# Substitutions in a nanobody against a glucose EIIA domain

Our target was the PTS EIIA type-1 domain of the PTS system glucose-specific EIIBCA component from Corynebacterium glutamicum.

Target sequence: DPIFAAGKLGPGIAIEPTGNTVVAPADATVILVQKSGHAVALRLESGVELLIHIGLDTVQLGGEGFKVHVERKQQVKAGDPLITFDPEFIRSKNLPLITPVVVSN

Starting nanobody, numbered sequentially along the chain: EVQLVESGGRLVRTGGSLRLSCAASGYTYSNYFSGWFRQAPGKEREVVAAIDGSGGGTWYADSVKGRFTISRDNAKNTVYLQMNSLKPEDTAVYYCARLDWRIDSDDELLYKVYWGQGTQVTVSS

In silico complex, binder last:
């Protein structure tokens, strides 16, 4: 299953991924995509801005293990793929996969 | 540089309670994510609970929901884990971690993750 249910902001501020693809939780505009592909920020139609940061310390992978599907300013719909990652590769580097999903405004 | 120091770990009996503290020294951001992690002997480190410094949200692993509560006191730069109804399965070294973050003028995410050295919690039968 996708990491997020479409249209759901979730009951918490983080997820432990069970899949390999972060999808948009709601219709949104992409504000930024981190150059190394481990993080993306969205502005939802409600005005809420979310940062989704895949794992902890994953910037040190330099983009290895991540495939980005979106770019800055792109309009996305709930369920659209944002970033695909390789959980087995990341775990092989002994990095946590807990994924913060935090409001930035 | 931020330093995180855990305290409060000790031996307690099954059914007991314990509060862990994670004190941050040095600079703190209002935009942060803090969490408690644990590692039992022979097991990989797992996340237990998390709290948002800017949005007020919390998250709990299924194994601790209803028993553990994460909280924060920003005036003291301290995050707490209240652990109730402790079980032998909760025995582990508990670590706190903190992600501080911001978005710079080049639209890049800048962040740093800090880890504490850990505090031992042992729950006897």
């Amino acid at each position: 299953d996708p990491i997020f249910a479409a249209g759901k902001l979730g009951p918490g501020i983080a997820i432990e991924p069970t899949g390999n693809t972060v999808v948009a939780p709601a219709d949104a505009t992409v504000i930024l995509v981190q150059k190394s592909g481990h993080a993306v920020a969205l502005r939802l139609e409600s005005g809420v801005e979310l940062l989704i940061h895949i794992g902890l310390d994953t910037v040190q992978l330099g983009g290895e293990g991540f495939k980005v599907h979106v770019e800055r300013k792109q309009q996305v719909k709930a369920g659209d793929p944002l970033i695909t990652f390789d959980p087995e590769f990341i775990r092989s580097k002994n990095l946590p996969l807990i994924t913060p999903v935090v409001v930035s405004n | 540089e931020v330093q995180l120091v855990e305290s409060g770990g000790r031996l307690v009996r099954t059914g007991g309670s314990l509060r862990l503290s994670c004190a941050a020294s040095g600079y703190t951001y209002s935009n942060y994510f803090s969490g408690w992690f644990r590692q039992a002997p022979g097991k990989e480190r797992e996340v237990v609970a998390a709290i948002d410094g800017s949005g007020g949200g919390t998250w709990y692993a299924d194994s601790v929901k209803g028993r553990f509560t994460i909280s924060r006191d920003n005036a003291k730069n301290t995050v707490y884990l209240q652990m109730n109804s402790l079980k032998p399965e909760d025995t582990a070294v508990y670590y706190c971690a903190r992600l501080d973050w911001r978005i710079d003028s080049d639209d890049e995410l800048l962040y740093k993750v800090y880890w504490g050295q850990g505090t031992q919690v042992t729950v006897s039968s």

Every structure and outcome here came from a computer prediction, and none was measured in an experiment.

## Design 1: V113Y

What V113Y, in the binder's CDR3, did to predicted binding was essentially nothing. It swapped a small, branched side chain for a large aromatic one. Neither version could be placed reliably on the target, so we had no contacts to interpret. The starting sequence remained the parent, meaning the best design so far, on which the next was built.

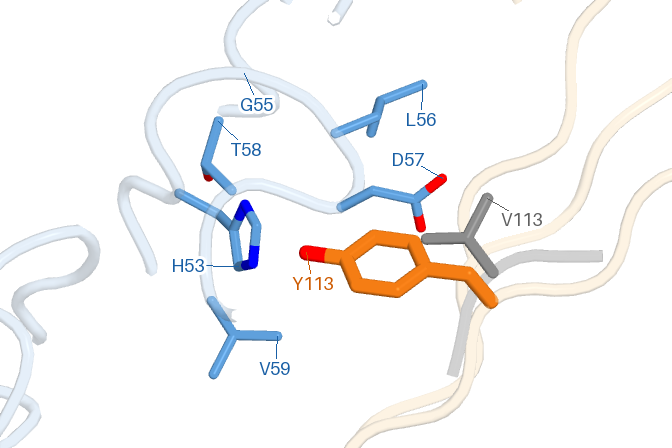
V113Y, with the old side chain in gray, the new one in orange, and target residues including His53, Leu56 and Asp57 in blue. Only one of the repeated predictions is pictured each time, with dashes for its possible hydrogen bonds; some don't hold up in repeat predictions, and the text doesn't count them.

## Design 2: V113T

The thing to know about V113T is that it probably weakened the predicted interaction. Threonine kept roughly the shape of valine at this CDR3 position while trading a methyl group for a hydroxyl. Without a dependable model of the complex, we could not tell whether that polarity mattered. Valine stayed.

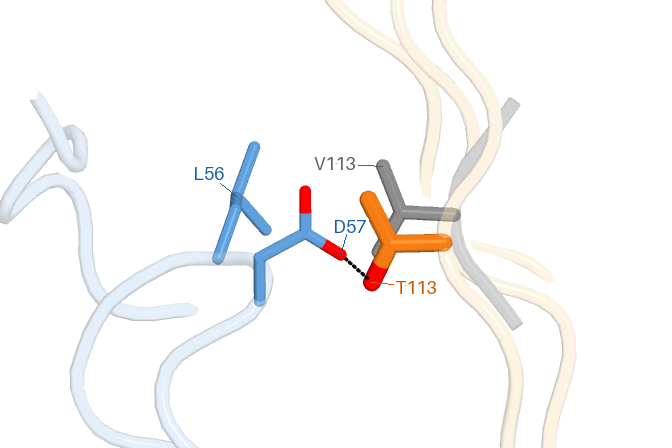
V113T beside target residues Leu56 and Asp57.

## Design 3: W59L

Next came W59L, in CDR2, which was predicted to bind more loosely than the parent. Leucine kept the position hydrophobic but gave up the broad, flat ring of tryptophan. The binder's placement was still uncertain, so no particular contact explained the loss, and the parent kept Trp59.

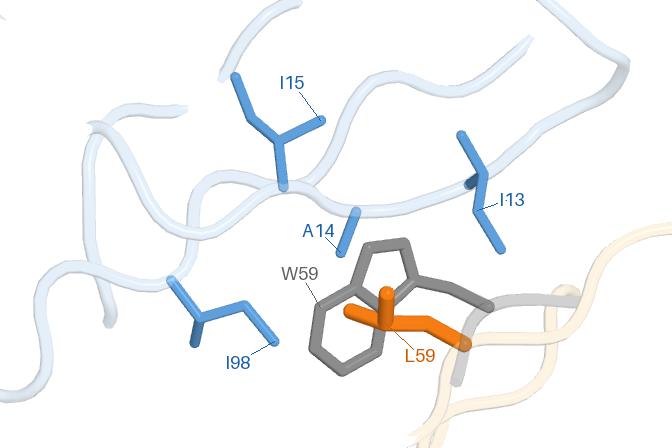
W59L with target residues Ile13, Ala14, Ile15 and Ile98.

## Design 4: E108W

When E108W was applied in CDR3, the hold on the target was expected to weaken. A flexible acid had become a bulky, uncharged aromatic. Again, neither sequence gave a trustworthy complex that could show us why, and the substitution was dropped.

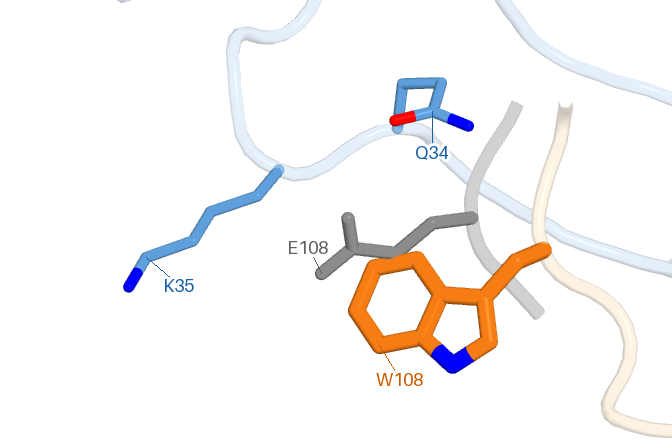
E108W near target residues Gln34 and Lys35.

## Design 5: Y111D

What Y111D, also in CDR3, did to predicted binding was improve it greatly. With tyrosine, the nanobody had no well-defined position on the target. With aspartate it had one, in which binder Asp111 hydrogen-bonded to the target's His38 and His53 and rested against His53.

Consider the chemistry for a moment. A histidine ring can donate a hydrogen bond, and a carboxylate is an excellent acceptor. A compact acid plausibly suited these histidines in a way that a large, neutral ring could not. This design became the parent.

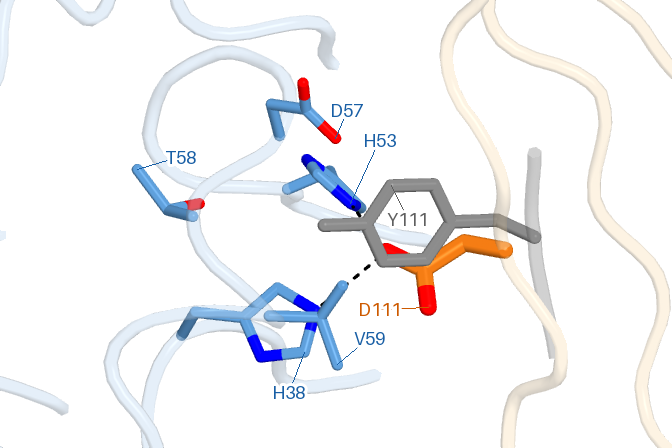
Y111D among target residues His38, His53, Asp57, Thr58 and Val59.

## Design 6: W59V+L99N

The thing to know about W59V+L99N is that it sharply weakened the modelled interaction. In the parent, Trp59 of CDR2 lay against target Ala14 and Ile98, while Leu99 of CDR3 lay against target His53 and Leu56. Afterwards, the valine met target Leu9 and Gly12 instead, and the asparagine only grazed the leucine's former partners.

The changes spread. Binder Val47, Tyr60 and Lys65 picked up contacts with target Leu9. Meanwhile, binder Asp107 lost its salt bridge to target Arg72, binder Asp111 lost its hydrogen bond to target His38, and binder Val113 left target Leu56. Removing hydrophobic bulk seemed to have shifted the whole nanobody, although we could not divide the blame between the substitutions. Neither was kept.

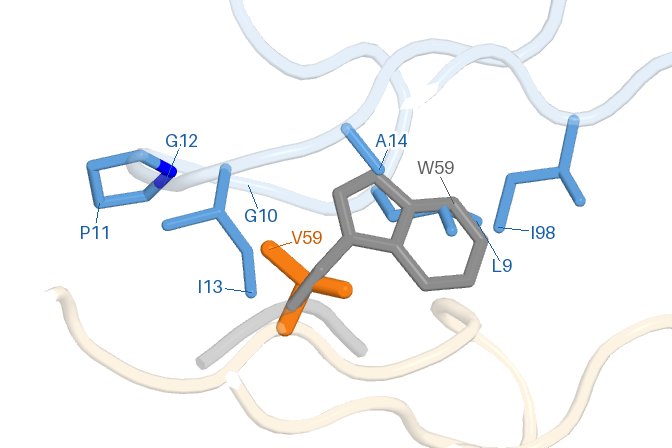
W59V with target residues Leu9 through Ala14 and Ile98.

## Design 7: D111E

That brought us to D111E, predicted to be slightly tighter than the parent. Glutamate carried the same charge on a side chain one methylene longer, and it preserved this CDR3 position's hydrogen bonds to target His38 and His53. Its packing moved from the target's His53 to His38 and Val59, while binder Val113 lost touch with target Leu56.

The longer reach may have seated the acid a little more comfortably in this parent, but so small a gain gave little ground for a rule. Glu111 was carried forward.

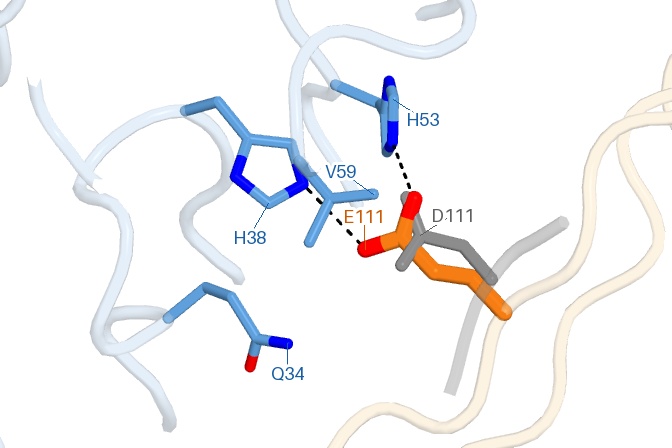
D111E with target residues Gln34, His38, His53 and Val59.

## Design 8: T58Y

When T58Y was applied in CDR2, binding was expected to persist about unchanged. Threonine had only brushed target Ile13, and tyrosine, for all its size, only brushed the target loop at Pro11, Gly12 and Ile13. That suggested a position on the rim of the interface.

Elsewhere, the backbone of binder Asp106 gained a hydrogen bond to target Arg72, and binder Glu111 gained packing against target His53. These additions brought no evident benefit, and the parent kept Thr58.

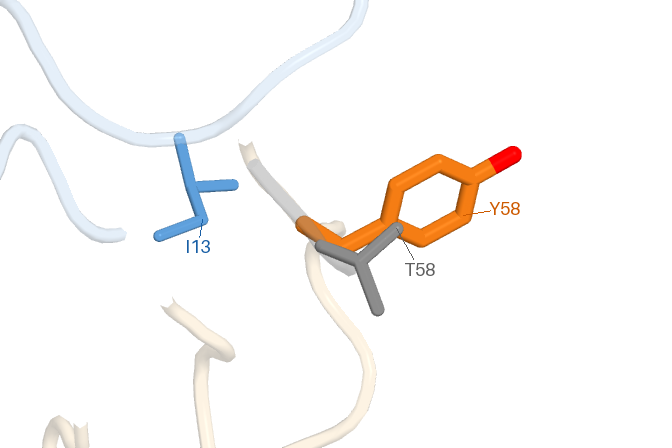
T58Y next to target residue Ile13.

## Design 9: W59L

What W59L did to computed binding, now in the parent carrying Glu111, was reduce it. This time we could inspect the contacts. The CDR2 tryptophan had spanned target Ala14 and Ile98, whereas leucine reached only Ala14. Binder Leu99 also came away from target Leu56, and binder Glu111 from target Val59.

Binder Phe33 gained contact with target Ile98, and binder Asp52 and Gly57 found hydrogen bonds to the target's backbone, but these did not compensate. Every design with a smaller residue at position 59 had fared worse, suggesting that this patch needed the breadth of the indole ring as well as its hydrophobicity. Trp59 stayed.

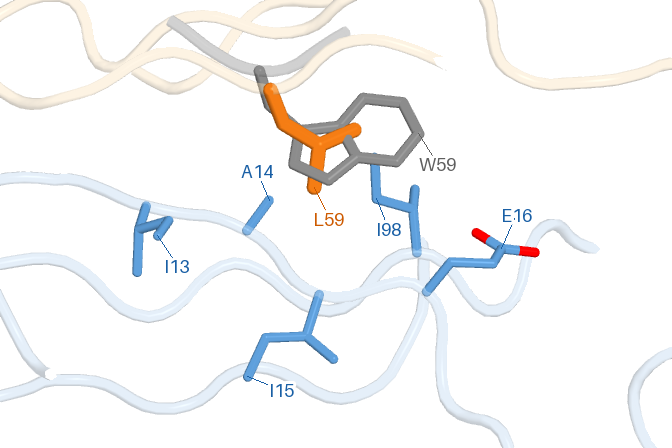
W59L with target residues Ile13 through Glu16 and Ile98.

## Design 10: S34M+G55S

The thing to know about S34M+G55S is that it strengthened the predicted interaction. Position 34, in CDR1, made no consistent contact with the target as either serine or methionine. Position 55, in CDR2, went from a glycine with no lasting contact to a serine that lightly touched target Ile13.

Those contacts did not explain the gain. Methionine might have filled space within the nanobody, or serine might have restrained the loop, but these were conjectures, and neither substitution was tested alone. Both passed into the new parent.

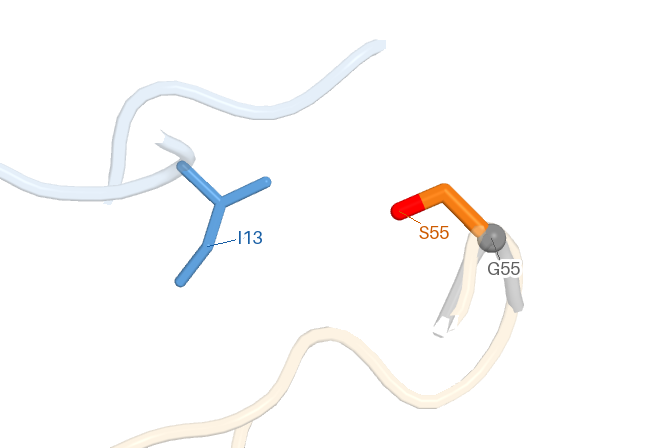
G55S beside target residue Ile13.

## Design 11: D52Y

Then came D52Y, in CDR2, predicted to be far looser than the parent. Aspartate had sat against target Ile13 and Val102. Tyrosine kept those partners, added target Gly12, and hydrogen-bonded to the backbone of target Ile13 and Ala14. Binder Tyr27 and Thr28 even gained contacts at the target's N-terminus.

Now look at the price. Binder Phe33 lost target Ile13, binder Trp101 lost target Ser104, and binder Arg45 lost its hydrogen bond to the backbone of target Asn94. One reading was that the larger ring made its own contacts by levering the nanobody out of a better fit. The parent retained Asp52.

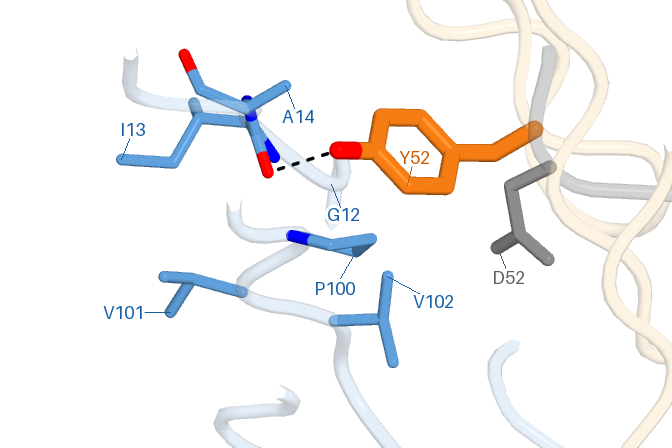
D52Y with target residues Gly12 through Ala14 and Pro100 through Val102.

## Design 12: V113Y

When V113Y was applied to this parent, the interaction was expected to weaken. The CDR3 valine had rested on target Asp57, and tyrosine touched Leu56 as well. Salt bridges appeared from binder Asp62 to target Lys8 and from binder Asp107 to target Arg72, along with a hydrogen bond from binder Glu111 to target Gln34.

These gains left the decline unexplained. Remember that the same substitution had been neutral in the starting sequence, so perhaps the extra bulk carried a cost only once there was a defined interface to disturb. Val113 was kept.

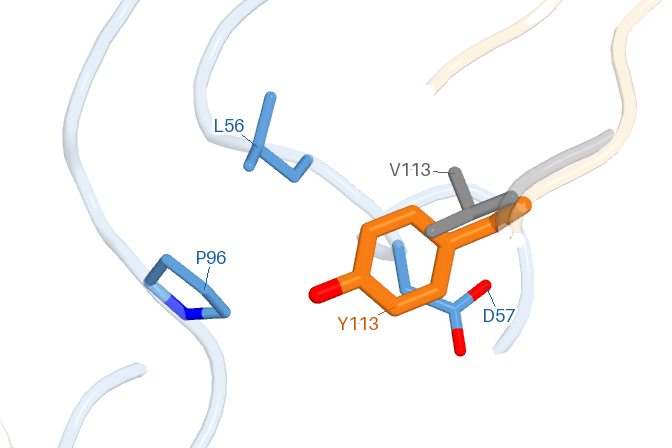
V113Y with target residues Leu56, Asp57 and Pro96.

## Design 13: E111D

What E111D did to modelled binding, relative to the parent, was next to nothing. The shorter CDR3 acid still hydrogen-bonded to target His38 and His53 and still leaned on His53. It gave up packing against target His38 and Val59, and the backbone of binder Leu109 lost a hydrogen bond to target Gln34.

Glutamate's earlier slight advantage was therefore not apparent in this background. The carboxylate seemed to matter much more than the length of its linker. The parent continued with Glu111.

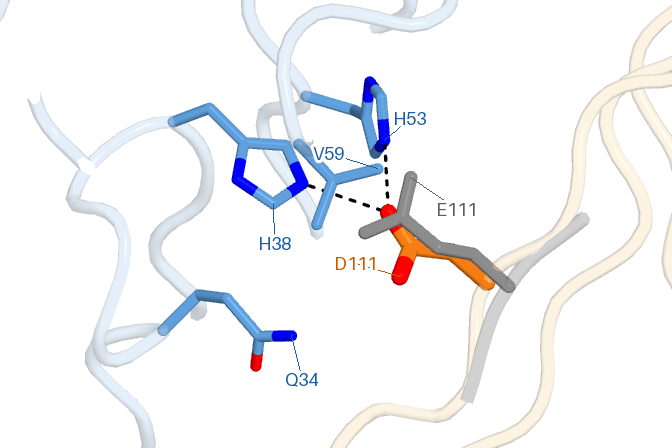
E111D among target residues Gln34, His38, His53 and Val59.

## Design 14: E111Y

The thing to know about E111Y, which restored the original CDR3 residue, is that it severely weakened the predicted interaction. Glutamate had hydrogen-bonded to target His38 and His53 while nestling against them and Val59. With tyrosine, the nanobody could no longer be placed with confidence.

Even with Met34 and Ser55 present, then, the binder appeared to depend on its acid meeting those histidines. The substitution was discarded.

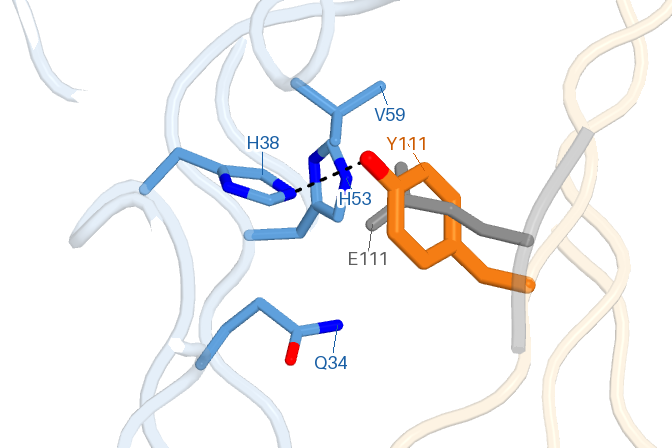
E111Y with target residues Gln34, His38, His53 and Val59.

## Design 15: W101F

Turning to W101F, in CDR3, the prediction was looser binding than the parent's. Tryptophan had covered target Leu51, Val102 and Ser104, and phenylalanine touched all of these plus Val103. Binder Asn31, Phe33 and Asp52 also gained contacts along the target's Val102 to Ser104 stretch.

Elsewhere, however, binder Leu99 left target Leu56, and hydrogen bonds disappeared between binder Arg45 and target Asn94 and between binder Asp107 and target Arg72. The smaller ring may have drawn the nanobody toward one side of the site at the expense of the rest. Trp101 stayed.

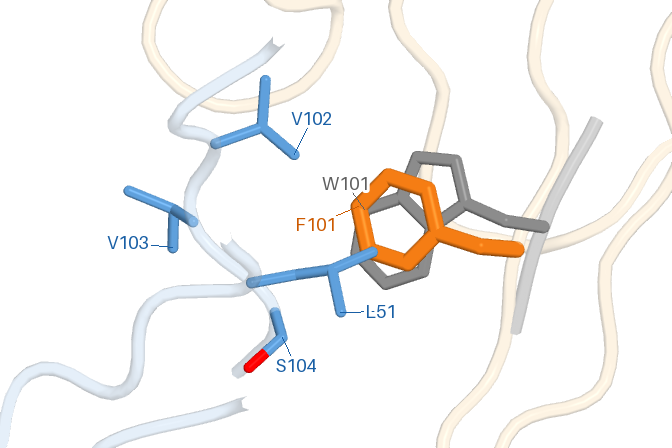
W101F against target residues Leu51, Val102, Val103 and Ser104.

## Design 16: E111W

When E111W was applied in CDR3, binding was expected to weaken drastically. In place of glutamate's hydrogen bonds to target His38 and His53 and its packing there and against Val59, we had no reliable complex at all. Tryptophan, like tyrosine, brought bulk and no carboxylate, and either feature could have spoiled the fit. The parent was unchanged.

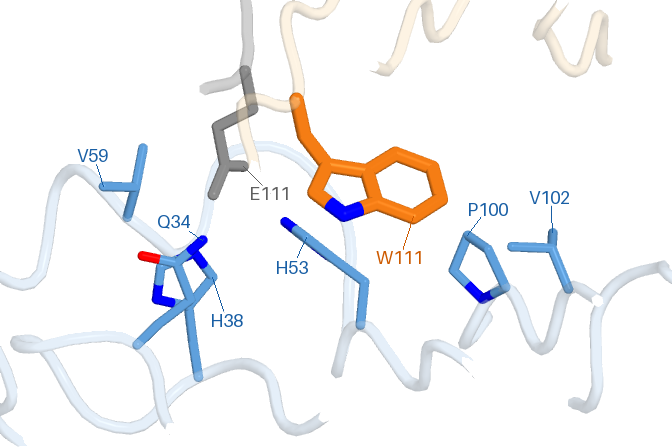
E111W with target residues including His38, His53, Val59 and Val102.

## The final design: S34M+G55S+Y111E

The best overall was design 10, which was predicted to bind far better than the start and had a confidently modelled interface. It carried Met34, Ser55 and Glu111, the last reached by way of aspartate.

Final sequence: EVQLVESGGRLVRTGGSLRLSCAASGYTYSNYFMGWFRQAPGKEREVVAAIDGSSGGTWYADSVKGRFTISRDNAKNTVYLQMNSLKPEDTAVYYCARLDWRIDSDDELLEKVYWGQGTQVTVSS

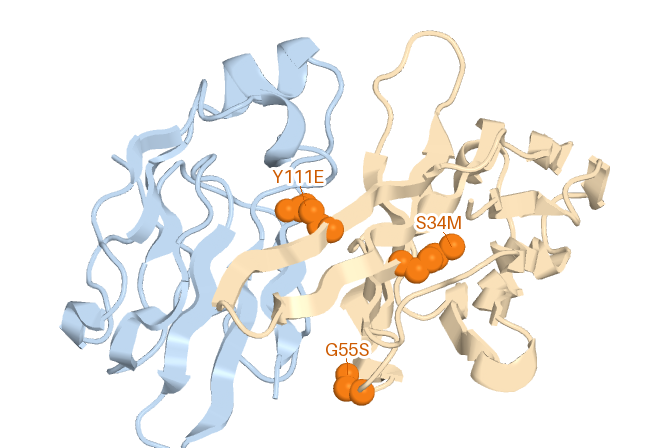
The whole final complex, with the target in pale blue, the binder in pale orange, and side chains that differ from the start as orange spheres.

## What this target wanted from a binder

Above all, the predictions favored an acid at binder position 111, hydrogen-bonded to target His38 and His53. Aspartate and glutamate both served, with at most a slight edge for glutamate.

Around that polar anchor, they favored broad hydrophobic surfaces. Binder Trp59 covered target Ile13, Ala14 and Ile98, and binder Trp101 covered target Leu51, Val102 and Ser104. Binder Leu99 met target His53 and Leu56, although it was never changed alone. More modest side chains were preferred at the binder's Asp52 and Val113, while its Met34 and Ser55 helped as a pair for unresolved reasons.

The rest of the modelled interface went untested. It included packing by the binder's Phe33, Ile103 and Leu109, a framework patch of Phe37, Val47 and Trp115 around target Pro96 and Ile98, and hydrogen bonds from binder Arg45 and the CDR3 backbone.

In the binder, the predictions argued against aromatics at 111, smaller residues at 59 or 101, tyrosine at 52 or 113, and tryptophan at 108. They also favored judging each substitution across the whole interface, because several designs gained contacts and still lost predicted binding.